# Substitutions in a minibinder against phosphoribosyl-AMP cyclohydrolase

The target was phosphoribosyl-AMP cyclohydrolase from Actinomycetota.

Target sequence: MVYNADGLVPAIAQCVDTGDILMMAWMNAESLRMTFAEGRMVYYSRSRSELWRKGDTSGDRQFVREAYYDCDGDTLLFKVDQEGRGACHTGERSCFYRAFGEDE

Starting binder sequence: GPREEIVVLPFRFIIIYEGENVTIYLENLDPKVDNSSWKIFAKRKRLEEILKMILGDDFKKLQ

All structures and binding effects described here came from computation, not measurement.

1. In the candidate carrying V33D and W38F, predicted recognition of the target was about equal to that of the template, meaning the best design so far, here the starting binder. In a binder loop, Asp33 lost the contact that valine had made with target Glu38. On the binder's fourth strand, Phe38 still lay against target Phe36, Gly39, Val64 and Arg65 but no longer reached Ala67, suggesting that the full tryptophan ring was dispensable. Neither substitution was kept.

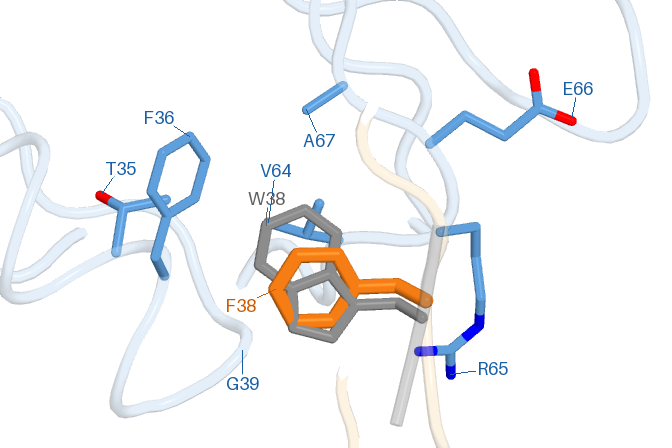
W38F beside target Phe36, Gly39, Val64 and Arg65, with the old side chain gray, the new one orange and target residues blue. Dashes in these pictures mark polar contacts in a single prediction; the discussion ignores those that don't recur across predictions.

2. Judged against the template, V33N conferred essentially no change in predicted binding. Valine had rested against target Glu38, whereas the polar asparagine only grazed Ala37 and Glu38. This loop contact therefore appeared to contribute little, and the template was retained.

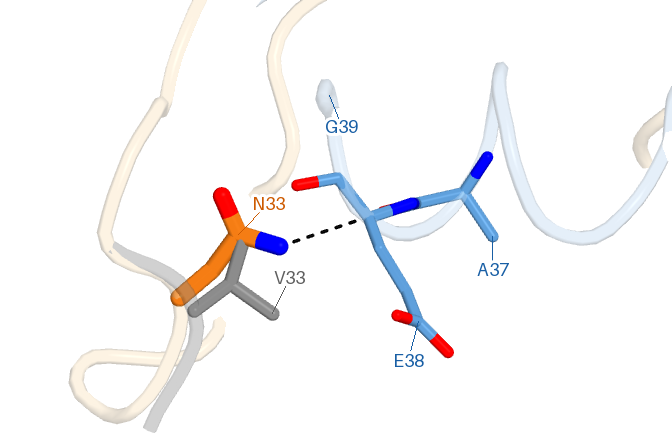
V33N near target Ala37, Glu38 and Gly39.

3. With K39L and I50W, the binder was predicted to hold the target about as firmly. Leu39, on the fourth strand, lost lysine's contact with target Glu66 but kept the main-chain hydrogen bonds to Arg65 and Ala67, which need no particular side chain. In the binder helix, Trp50 reached target Phe36, Ala67 and Tyr68 as well as the original Tyr69, while binder Ile40 lost contact with target Phe36. Gains and losses may have cancelled, and neither substitution was adopted.

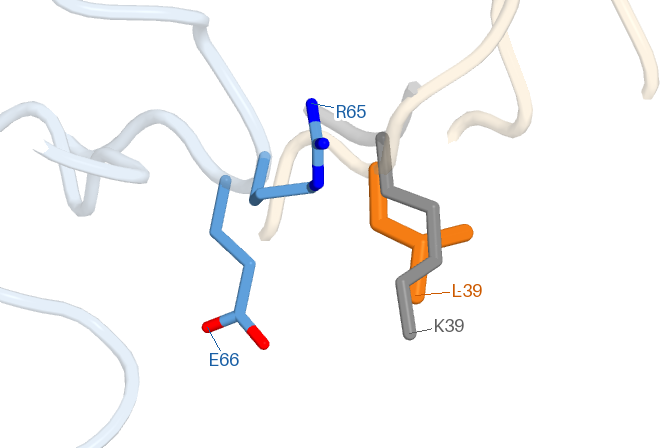
K39L alongside target Arg65 and Glu66.

4. For F11P and D34Y, the prediction was a large reduction in binding. Binder Phe11, on the second strand, had touched target Ala37, while the binder's loop residue Asp34 had scarcely reached target Arg61. The candidate could not be placed reliably on the target, so its contacts were unknown. Proline lacks an amide hydrogen and may have disrupted the strand, but the tyrosine's effect was not separated. Both were discarded.

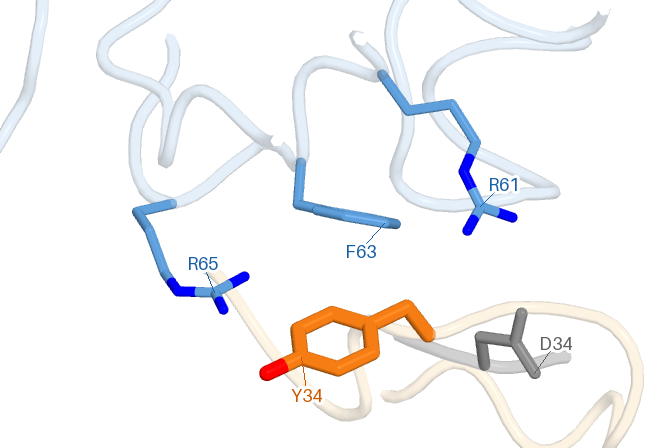
D34Y with target Arg61, Phe63 and Arg65.

5. When it came to V33R, modelled binding stayed roughly where it had been. Like valine, arginine lay against target Glu38, but the opposite charges brought no evident benefit. Elsewhere, binder Asn35 gained contact with target Phe63, while binder Leu26 parted from target Phe36 and packing on target Met1 was lost. The template remained unchanged.

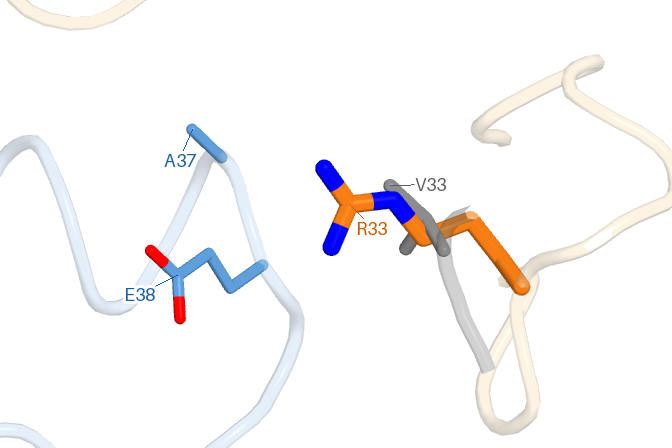
V33R next to target Ala37 and Glu38.

6. When F11Y and F41L were applied to the binder, computed binding stayed essentially flat. Tyr11 met target Ala37 as phenylalanine had. On the fourth strand, Leu41 preserved the main-chain hydrogen bond with target Ala67 and the contact with Tyr68, but gave up Glu66. A smaller hydrophobic side chain thus seemed adequate there, although neither substitution was carried forward.

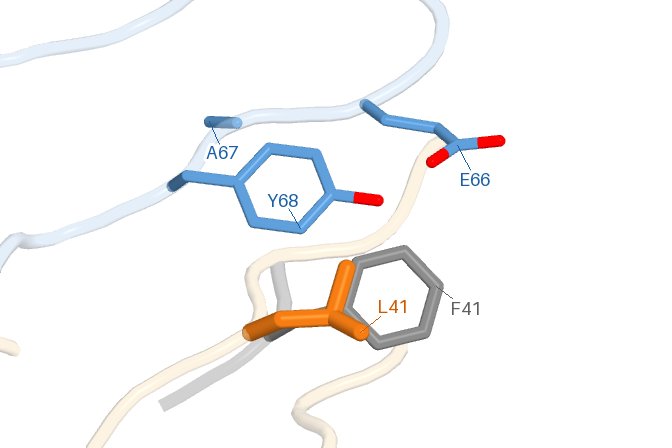
F41L opposite target Glu66, Ala67 and Tyr68.

7. In the I40Y and M53W candidate, predicted recognition was poorer than in the template. Ile40 on the binder's fourth strand and Met53 in its helix had both touched target Phe36, with the methionine also reaching Met1 and Leu32. No dependable bound arrangement emerged. Two larger aromatic residues may have crowded the space around target Phe36, but this remained conjecture, and the pair was dropped.

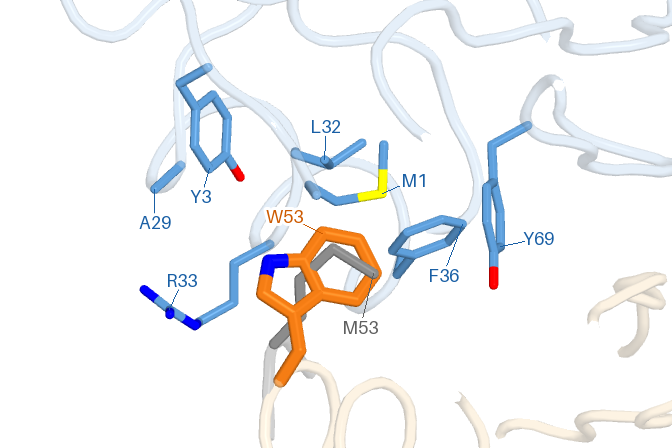
M53W among target residues including Met1, Leu32 and Phe36.

8. Relative to the template, N28L and R46D conferred no appreciable change in expected binding. On the third strand, Leu28 exchanged asparagine's hydrogen bond to the backbone of target Ala37 for packing against Ala37 and Glu38. In the binder helix, Asp46 kept arginine's contact with target Tyr69 and added a hydrogen bond to it. Binder Ala42 and Lys43 also engaged that tyrosine, while binder Ile50 left it. The substitutions may have offset one another, and the candidate was set aside.

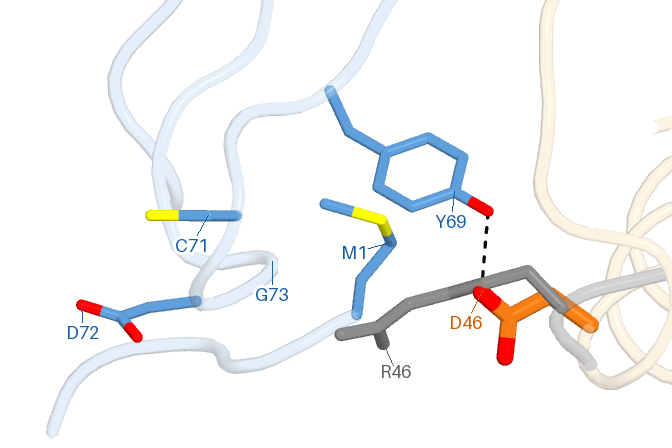
R46D near target Met1, Tyr69, Cys71, Asp72 and Gly73.

9. With W38I and M53I, the binder was predicted to hold the target far more firmly. Ile38 retained contact with target Phe36, Gly39 and Val64 but shed Arg65 and Ala67. Binder Ile53 stayed on target Leu32 and Phe36 and left Met1. These losses alone did not explain the gain. Isoleucine favors strands and is less flexible than methionine, so the compact side chains may have settled more readily around target Phe36, although neither could be credited individually. This candidate became the template.

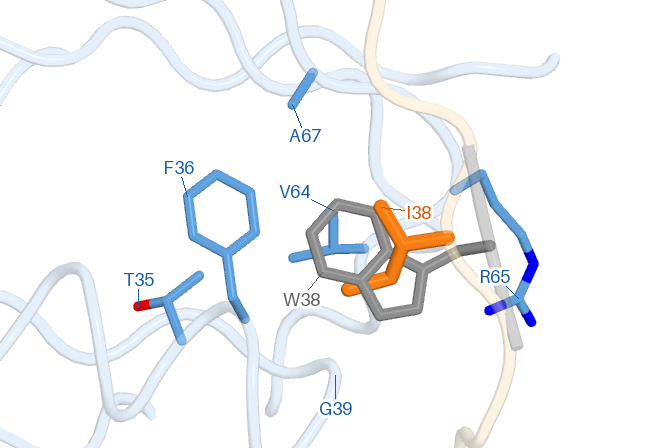
W38I facing target Phe36, Gly39, Val64, Arg65 and Ala67.

10. For N35V and I54L, the prediction was sharply reduced binding. The binder's loop residue Asn35 had formed hydrogen bonds to target Arg65 and the backbone of Gly39 and Val64. Valine, with no polar side-chain group, kept only the packing against target Gly39 and Phe63. In the binder helix, Leu54 still touched target Phe36, but its neighbor Ile53 no longer did. Either the lost hydrogen bonds or altered helix packing could have been responsible, and both substitutions were rejected.

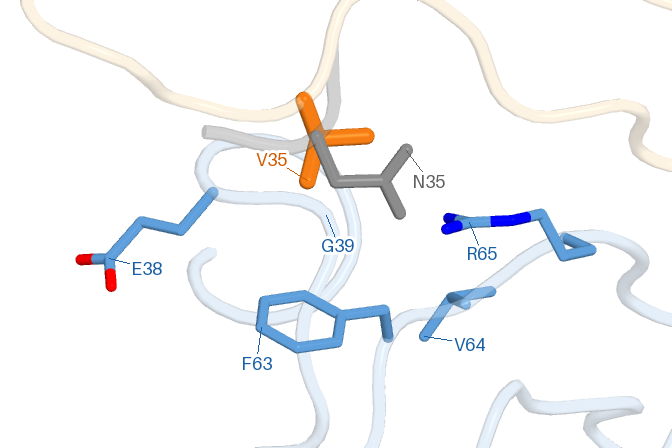
N35V beside target Gly39, Phe63, Val64 and Arg65.

11. As for R46D alone, modelled binding got better. Aspartate again added a hydrogen bond to target Tyr69 while preserving the packing there, and binder Lys43 gained a backbone hydrogen bond to the same residue. These bonds plausibly outweighed the lost packing of binder Glu49 against target Met1. In candidate 8, N28L may have masked the benefit, although the template had also changed since then. R46D was carried forward.

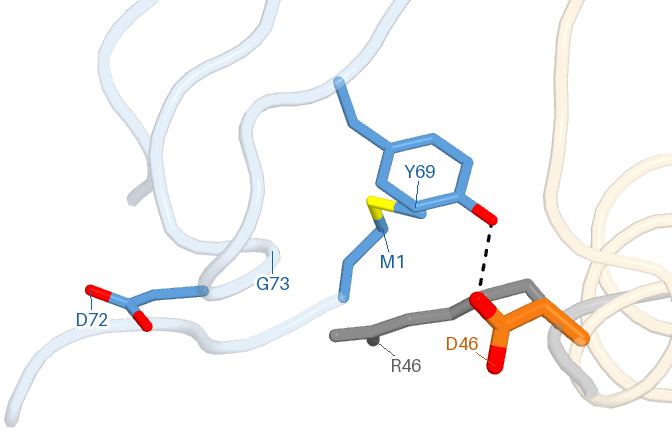
R46D with target Met1, Tyr69, Asp72 and Gly73.

12. When F11Y was applied by itself, predicted binding remained about level. Either ring lay against target Ala37, and the added hydroxyl found no hydrogen-bonding partner on the target. This agreed with candidate 6, and the template kept Phe11.

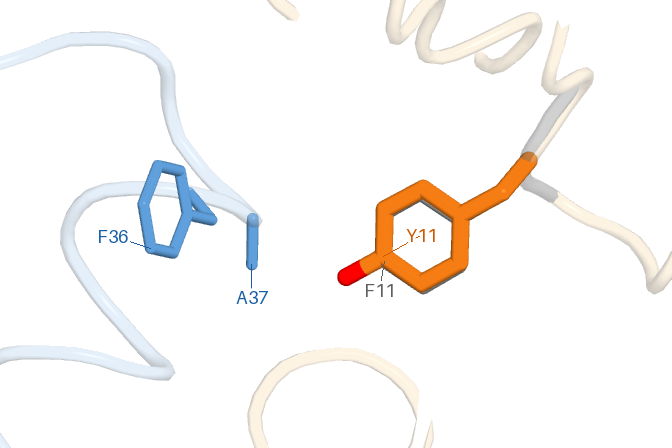
F11Y next to target Phe36 and Ala37.

13. In the I38V candidate, computed recognition approximately matched that of the template. Isoleucine had touched target Phe36 and Val64, whereas valine, one carbon smaller, reached only Val64. Contact with the target ring seemed dispensable from this position, perhaps because other binder residues covered it. The template kept Ile38.

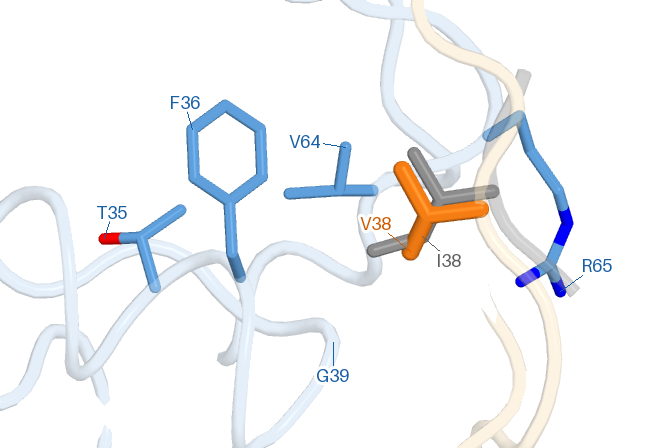
I38V near target Phe36, Gly39 and Val64.

14. Judged against the template, I54F conferred greatly diminished predicted binding. Phenylalanine touched target Phe36 as isoleucine had, and binder Ile53 even gained a contact with target Arg33, so the contacts did not account for the loss. The bulky ring may have fitted poorly between the binder helix and the target. Together with candidate 10, this suggested a position sensitive to shape, and Ile54 was retained.

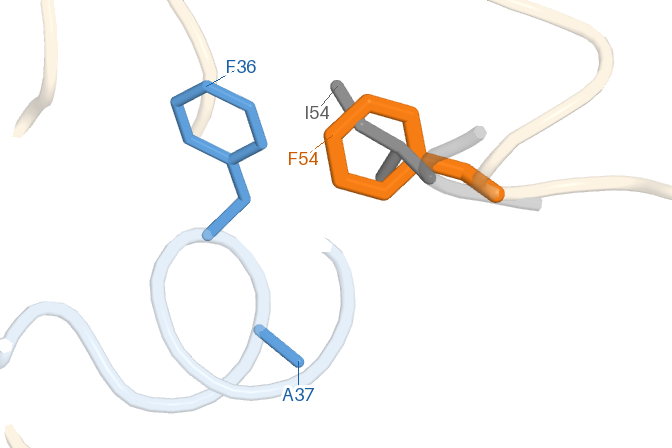
I54F beside target Phe36 and Ala37.

15. With L26F and I38M, the binder was expected to hold the target more firmly. Phe26, on the third strand, kept leucine's contact with target Phe36, now offering it an aromatic partner. The longer binder Met38 maintained contact with target Phe36 and Val64 and extended to Arg65. Binder Asn35 also gained packing on target Phe63 and a backbone hydrogen bond to Arg65. Fuller coverage of this largely hydrophobic patch was a plausible cause, though the substitutions were not separated. Both entered the template.

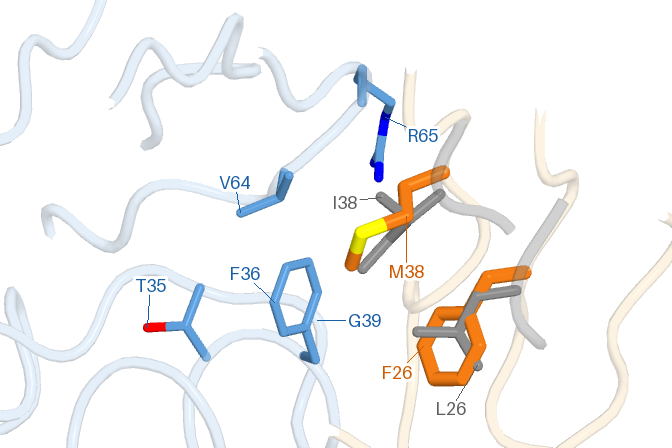
I38M and L26F around target Phe36, Val64 and Arg65.

16. For I53L, the prediction was no real effect on binding. Leucine rested against target Leu32 and Phe36 just as its isomer had, suggesting that this helix position accepted either branching pattern. The template kept Ile53.

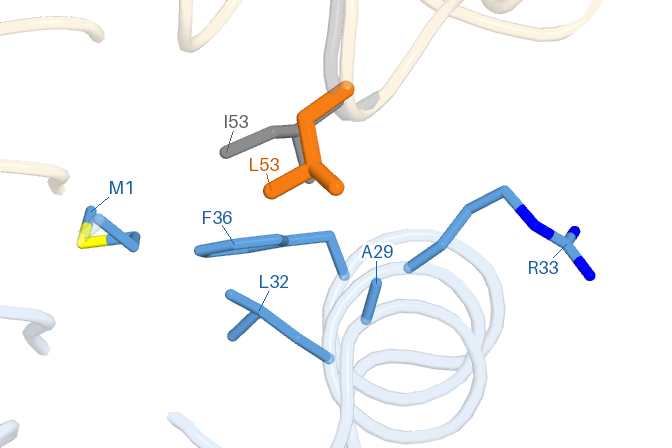
I53L facing target Leu32, Arg33 and Phe36.

17. When it came to F41Q and E49G, modelled binding got worse. Gln41 kept the main-chain bond with target Ala67 and the contact with Tyr68 but lost Glu66, as the tolerated leucine had in candidate 6. Binder Gly49 lost glutamate's hydrogen bond to the backbone of target Met1. That loss, glycine's tendency to destabilize helices, or a polar amide against target Tyr68 could each have contributed. Neither substitution was kept.

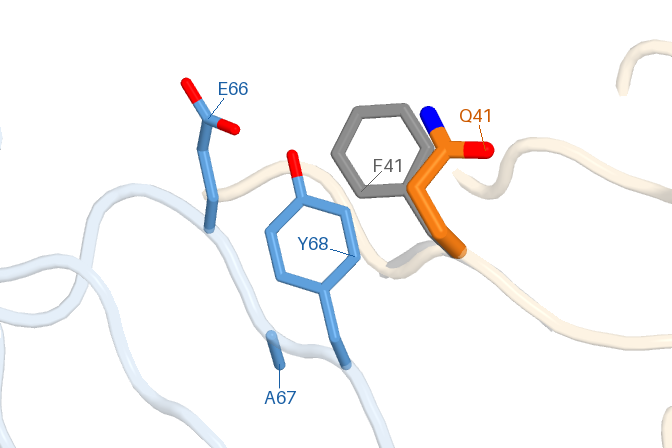
F41Q opposite target Glu66, Ala67 and Tyr68.

The best design overall was candidate 15, which differed from the start by L26F, W38M, R46D and M53I and was predicted to bind far better, with a confidently modelled interface.

Final binder sequence: GPREEIVVLPFRFIIIYEGENVTIYFENLDPKVDNSSMKIFAKRKDLEEILKIILGDDFKKLQ

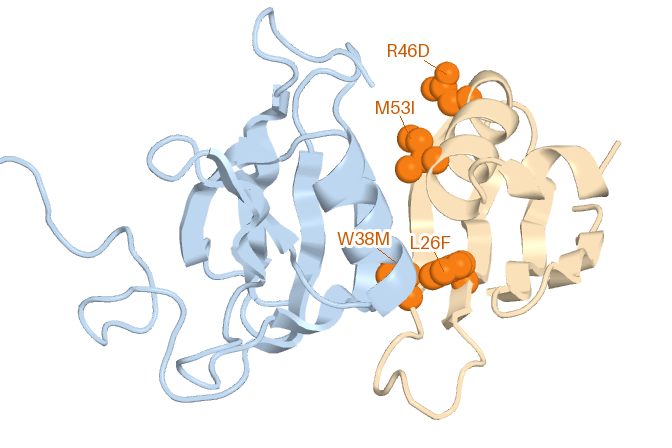
The final complex, with the target pale blue, the binder pale orange and side chains that differ from the start shown as orange spheres.

The predictions favored a binder that surrounded target Phe36 with hydrophobic side chains at positions 26, 38, 40, 53 and 54. The preferred set combined Phe26 and Met38 with Ile40, isoleucine or leucine at 53, and Ile54. Alongside this cluster, binder residues 39 and 41 paired through their main chains with target Arg65 and Ala67, and either phenylalanine or leucine served at 41. Polar anchoring came from binder Asp46 and Lys43 at target Tyr69, with further hydrogen bonds from binder Asn28, Asn35 and Glu49. Binder position 33 tolerated varied chemistry, and position 11 accepted phenylalanine or tyrosine.

The clearest single substitution to avoid was I54F. The predictions also disfavored four pairs whose members were not tested separately: a strand proline at 11 with tyrosine at 34, large aromatics at both 40 and 53, valine at 35 with leucine at 54, and glutamine at 41 with a helix glycine at 49.